Side-chain changes in a minibinder against a Psychroflexus PrcB C-terminal domain-containing protein

The starting design is a 67-residue minibinder that sits on a PrcB C-terminal domain-containing protein from Psychroflexus by pairing strands with it. Every structure and outcome here is a computer prediction, not a measurement.

Target: MLKKLIVLSLVITGISCKSYQDPSTENMTIIHQSELTGNGEEGINGSYHVIENQEDWNALEEKMNSINDQRIKMDPVNFKNEMIIALFSEVKNSGGHSIKIKEITQKDNQVIIKVEETSPRGLATSMMTQPYYIAKIPKTDKVIEFETTDRLRK

Starting binder: MEATVELELDEDGRIRRARVSMPGRTLEIEPPSSRPVIYKFSYRGERYVLEVDQDEDGRPRARLRRA

Structure prediction before any mutation:
Amino acid sequence: MLKKLIVLSLVITGISCKSYQDPSTENMTIIHQSELTGNGEEGINGSYHVIENQEDWNALEEKMNSINDQRIKMDPVNFKNEMIIALFSEVKNSGGHSIKIKEITQKDNQVIIKVEETSPRGLATSMMTQPYYIAKIPKTDKVIEFETTDRLRK
Amino acid sequence: MEATVELELDEDGRIRRARVSMPGRTLEIEPPSSRPVIYKFSYRGERYVLEVDQDEDGRPRARLRRA
Repeated sequence: MLKKLIVLSLVITGISCKSYQDPSTENMTIIHQSELTGNGEEGINGSYHVIENQEDWNALEEKMNSINDQRIKMDPVNFKNEMIIALFSEVKNSGGHSIKIKEITQKDNQVIIKVEETSPRGLATSMMTQPYYIAKIPKTDKVIEFETTDRLRK
Repeated sequence: MEATVELELDEDGRIRRARVSMPGRTLEIEPPSSRPVIYKFSYRGERYVLEVDQDEDGRPRARLRRA
């Protein structure tokens, strides 16, 4: 007796080929890129952080929000599958500075994070700022390598 | 060159942060507890490498060298 033919609708969704991304560089999501404005009173030195758990993330978030009344809202991070890279410049005496992840390169035994710090060209407003850049990446057990370059703004 | 490398340990003896200080440049690394972190940077035209890891006995270690 012939069994019922189960029509499995295999929806081969068309591949979004225009979005092809190298897995080693495209799984980064920027959480925040901005400046702290508490004149260094948040107590965060120029620093690079590799954060793998909620407790350390909460501690950093609390420091970042320790001075100003308006809290910086952080998106949730799933530390089972993700981890955080947080970059802070030293406090600067002017605006026009920034810090960012320029590139992430996956290798067999390490993840290379290229950091670019940018300084203003010429005159800038005399105000104290502290640039920061926070991103999440897929969780990895590889060695984390930071490589920093400095750049003048165009 | 005058450079200082300092480790701050937590109560369990793990690295809370490593600090490299040179005239006009200070940076801290807050590593994960379970793996090495390497920081490569330029200072006054020369390349440097800071390695934050553990020695063969599992003791915390931070080493600065010229590349």

The binder's third strand hydrogen-bonds along the backbone of target G46, Y48 and V50, and its fourth strand along target I144, F146 and T148. From the loop between them, binder R35 forms a salt bridge with target E52.

1. Following E30F and K40V, the predicted complex is more stable. On the third strand, binder F30 gives up the glutamate's hydrogen bond to target H49 but packs against both H49 and S47. On the fourth, V40 loses the lysine's salt bridge to target E145 while still resting on E145 and E147. Backbone pairing survives at both sites. Both new residues favor strands, which may help, though their contributions cannot be separated. This mutant becomes the running best.

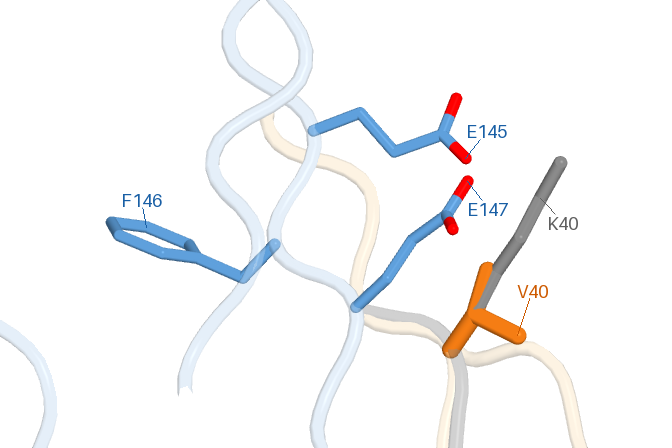
K40V beside target E145, F146 and E147, with the old side chain gray, the new one orange and target residues blue. The close-ups each come from a single predicted structure, whose polar contacts are dashed; the description keeps to bonds found in a majority of the models.

2. Against the running best, E28V with I29Y is predicted to make a far poorer binder. No reliable pose emerges. Binder E28 had hydrogen-bonded to target N45, which a valine side chain cannot do, while its strand neighbor I29 only grazed target Y48.

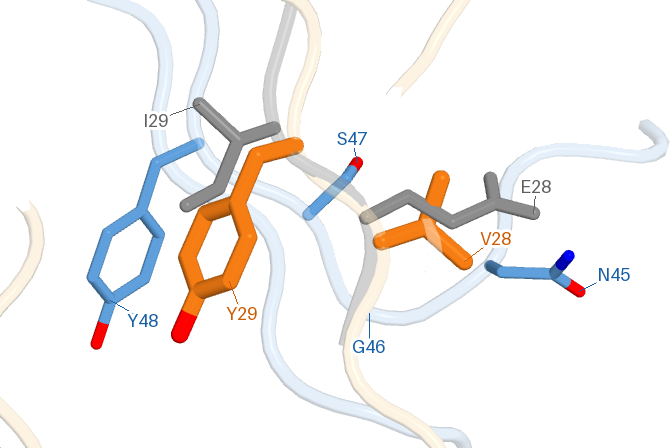
E28V and I29Y beside target N45, G46, S47 and Y48.

3. With P32I and R47W, predicted binding suffers badly, and the binder cannot be placed with confidence. Its P32 had rested on target V50 and E52, while R47, on the fifth strand, brushed target T148. Losing proline's rigidity may loosen the loop.

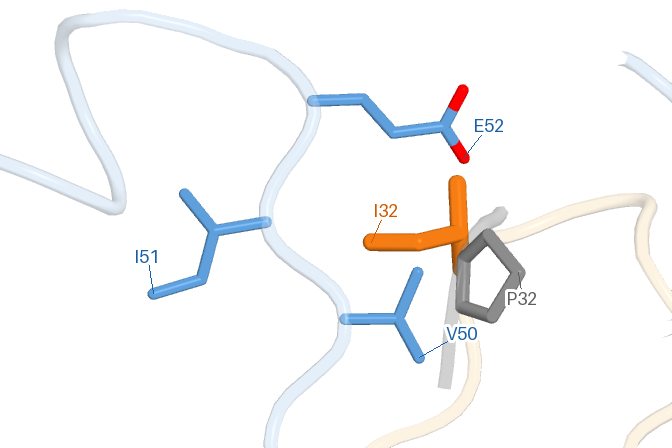
P32I near target V50, I51 and E52.

4. Under E28R and P31I, modelled binding is much worse, with no dependable pose. Arginine reverses the charge of the binder side chain that engaged target N45. The loop residue P31 hardly reached target V50, so any role it has may lie in shaping the loop.

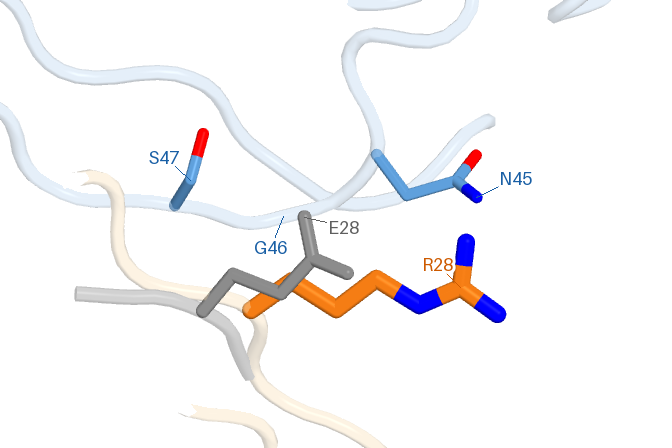
E28R near target N45, G46 and S47.

5. Adding I29D and Y39F is expected to make binding far weaker. The binder docks differently: D29 finds no lasting partner, and F39 lies on target I12, V143 and E145, whereas the fourth-strand tyrosine lay on Y48, F146 and T148. A carboxylate may suit the aromatic surface at target Y48 poorly, but the lost hydroxyl could also matter.

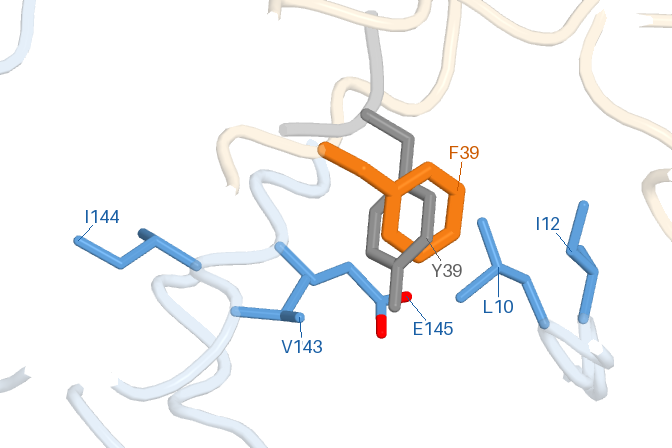
Y39F with the old binder laid onto the new pose, near target I12, V143 and E145.

6. If T4P and P32Q were made, predicted binding would be severely compromised. Binder Q32 trades target V50 and E52 for D56. Binder S33 gains a hydrogen bond to E52, but R35 loses its bond to the target K142 backbone. Position 4 has no steady target contact either way, though a proline could disrupt the binder's first strand.

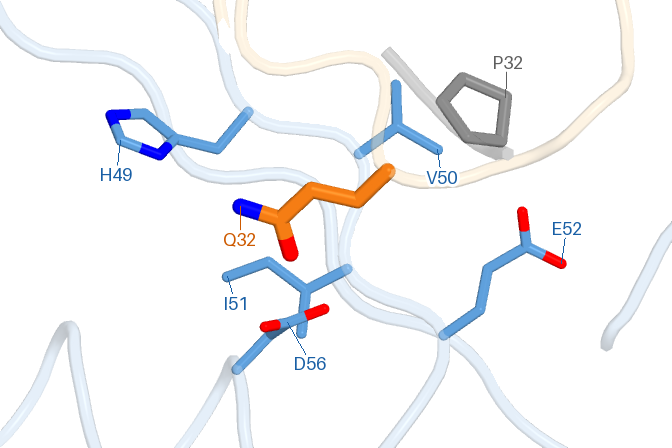
P32Q near target V50, E52 and D56.

7. Following E28Q and R35K, the modelled complex is less stable. Binder Q28 lets go of target N45 and the G46 backbone. K35 keeps the salt bridge to target E52 and the bond to the T140 backbone, but loses the bond to K142, plausibly because lysine offers fewer donors than arginine. A new bond from binder S34 to E52 does not compensate.

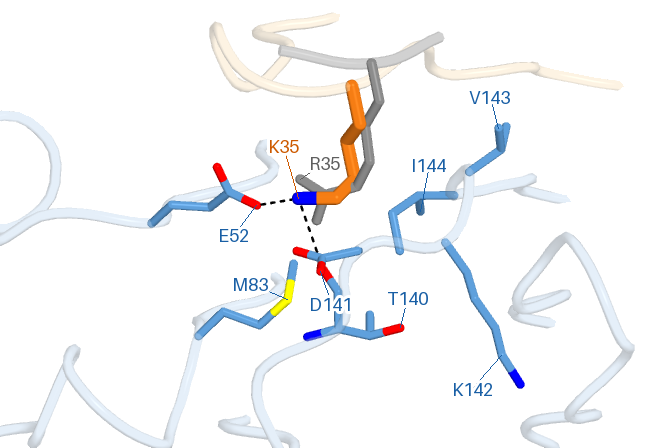
R35K among target E52, T140, D141 and K142.

8. Against the running best, V37A with D57R is predicted to make a better binder. On the fourth strand, V37 packed on target F146, whereas alanine just skims I144. Loop position 57 has no steady target contact before or after. Binder T26 gains contact with target N45 and S33 a backbone hydrogen bond to E52, while P32 leaves E52 and I38 leaves V143. The smaller residue may let the binder settle differently, but the contacts do not clearly explain the gain. Both changes are carried forward.

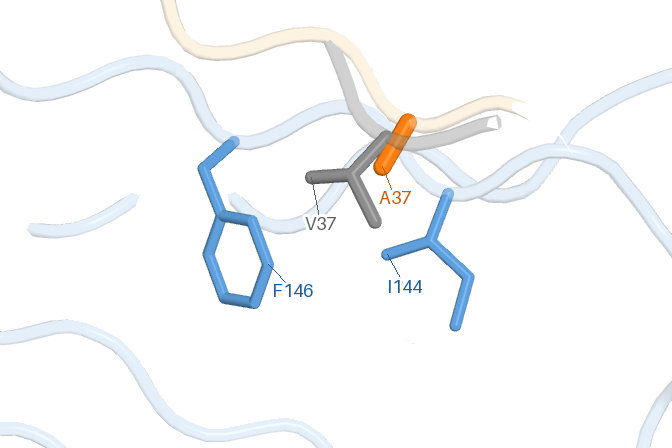
V37A beside target I144 and F146.

9. With L27D and E28V, predicted binding falls sharply, and no convincing pose remains. Binder L27 made only glancing contact with target G46 and S47. Aspartate is a poor strand former, and valine again removes the hydrogen bond to target N45, so this end of the strand may come loose.

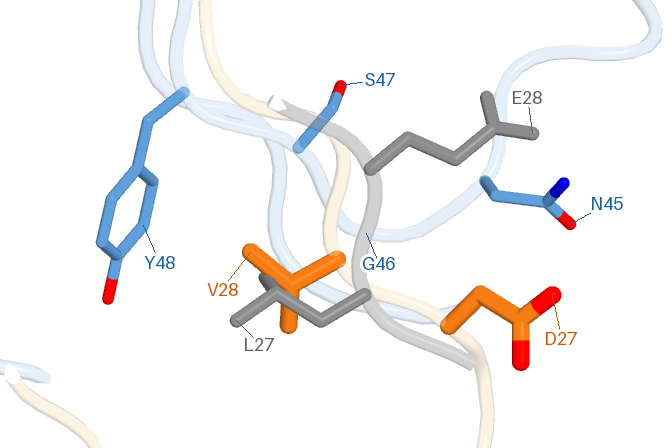
L27D and E28V laid onto the earlier pose, near target N45, G46, S47 and Y48.

10. Under E28H and P36F, computed binding is far worse, and the binder's placement is uncertain. Histidine replaces the carboxylate facing target N45. Phenylalanine replaces the proline that packed on target V143 just before the fourth strand, perhaps altering the loop's path.

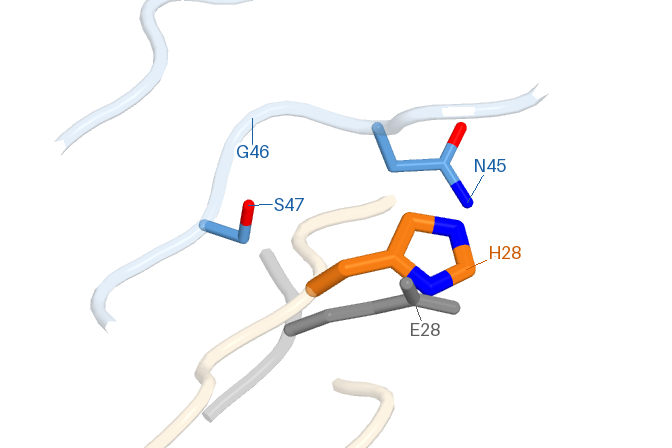
E28H laid onto the earlier pose, near target N45, G46 and S47.

11. Adding P32R and R47Y is predicted to weaken binding greatly, leaving no trustworthy pose. The binder loses the proline on target V50 and the arginine that now hydrogen-bonds to the target T148 backbone. An arginine at 32 might seem suited to nearby target E52, but this pair shows no benefit.

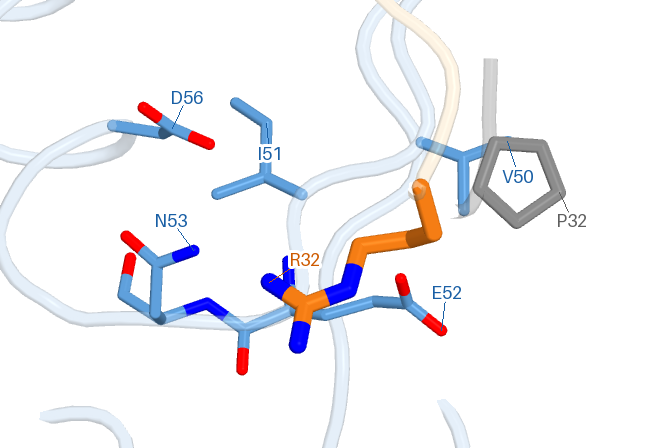
P32R laid onto the earlier pose, near target V50, E52 and D56.

12. If P31A and A37G were made, modelled binding would be badly compromised, with no well-defined pose. Binder P31 and A37 only brushed target V50 and I144, respectively, so lost contacts explain little. Both changes free the backbone, which may make the paired strands harder to hold in place.

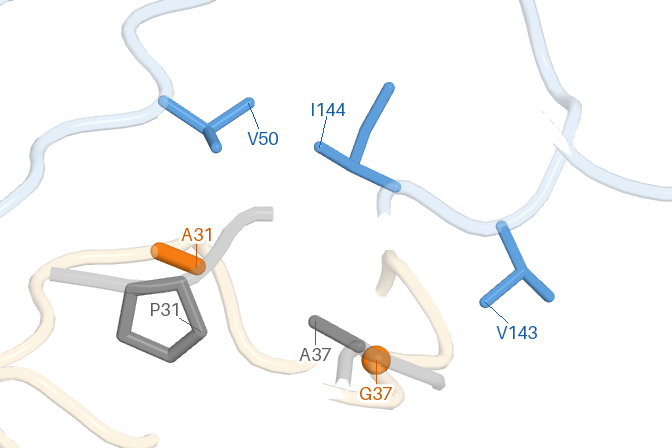
P31A and A37G near target V50, V143 and I144.

13. Following E28H and F30Y, the predicted complex is less stable. Binder Y30 packs on target S47 and H49 as phenylalanine did. H28 keeps the backbone pairing but loses the hydrogen bond to target N45. Binder T26 also leaves N45, and R35 and R47 lose their bonds to the backbone of target D141 and T148, respectively. The pose survives H28 here, hinting that P36F contributed heavily in mutant 10.

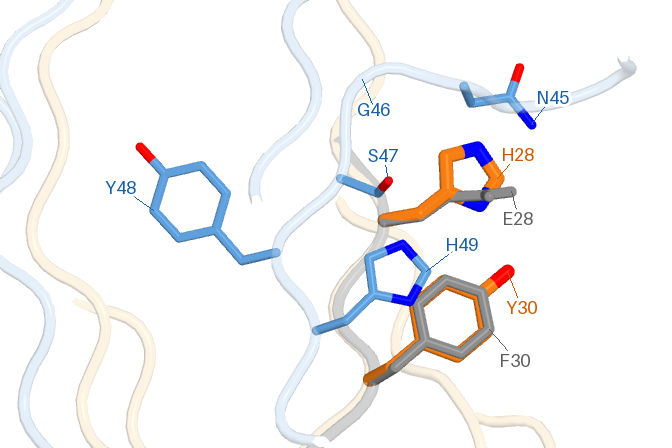
E28H and F30Y along target N45 to H49.

14. Against the running best, P36D with A37I is predicted to make a much poorer binder. The pose shifts, and binder D36 ends up on target S47 and Y48, where the proline had been on V143. I37 regains contact with target F146, but the T26 contact with N45 and the S33 backbone bond to E52 disappear. Touching F146 from this position is apparently not enough.

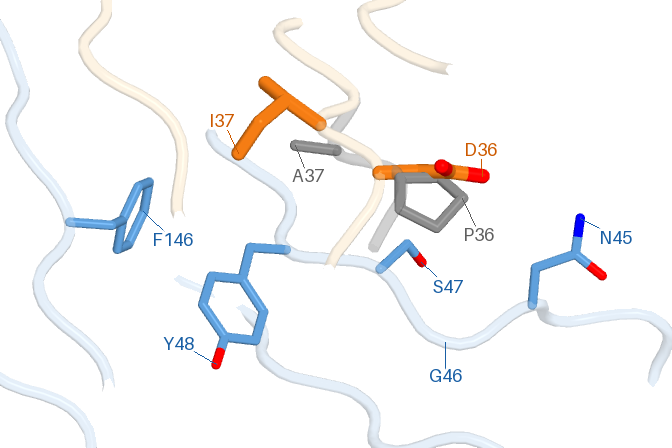
P36D and A37I with the old binder laid onto the new pose, near target S47, Y48 and F146.

15. With R35Y and R47Q, predicted binding suffers heavily, and the docking is unresolved. Binder R35 had bridged to target E52 while bonding to the backbone of T140, D141 and K142, an arrangement a neutral tyrosine cannot reproduce. The shorter Q47 may also fall short of target T148.

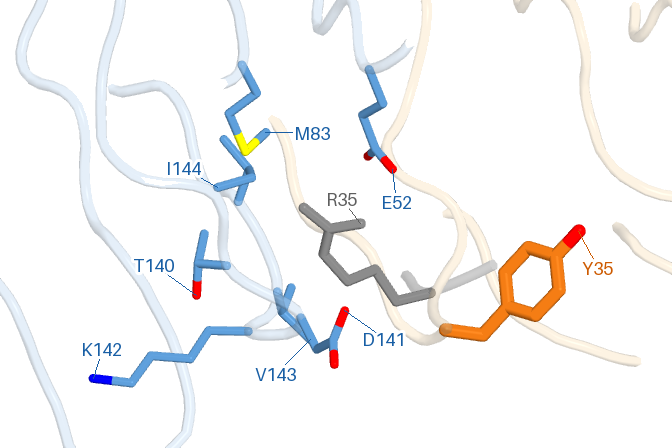
R35Y among target E52, T140, D141 and K142.

16. Under R16K and F30R, modelled binding is far worse, and the pose moves. Position 16, on the binder's second strand, has no steady target contact in either form. Binder R30 keeps the backbone pairing and touches target H49, but leaves S47 and approaches target K63, where like charges may repel. Binder R35 also loses its bonds to the target D141 and K142 backbone.

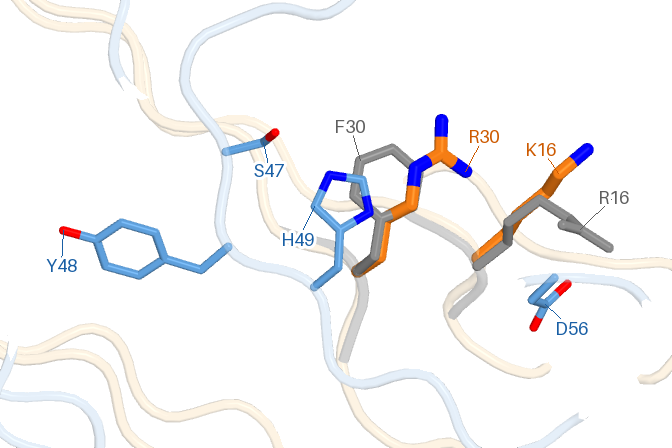
F30R and R16K, with target S47, Y48, H49 and D56.

The best design overall is mutant 8, carrying E30F, V37A, K40V and D57R. Its interface is confidently modelled, and its predicted binding is far better than the starting design's.

Final binder: MEATVELELDEDGRIRRARVSMPGRTLEIFPPSSRPAIYVFSYRGERYVLEVDQDERGRPRARLRRA

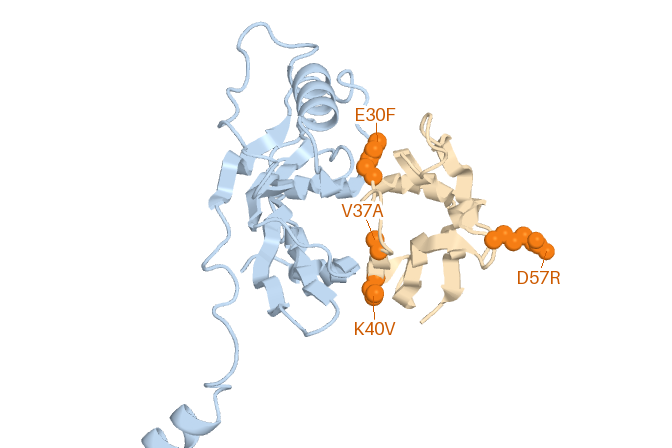
The final complex, with the target pale blue, the binder pale orange and side chains that differ from the start as orange spheres.

The predictions favor a binder that pairs with both target strands, through positions 28 and 30 on one side and 38 and 40 on the other. Because changes always came in pairs, individual side-chain preferences are inferences. The favored design has glutamate at 28 to hydrogen-bond with target N45, phenylalanine at 30 over S47 and H49, and I29 and Y39 against target Y48, with Y39 also on F146. It has a small alanine at 37 and valine at 40 against target E147, where the original salt bridge seems dispensable. Arginine at 35 ties target E52 to the T140–K142 backbone, and arginine at 47 reaches the T148 backbone.

The predictions argue against replacing E28, either of those arginines or the loop prolines at 31, 32 and 36. They also disfavor aspartate at 27 or 29, a positive charge at 30, and glycine or a bulky side chain at 37.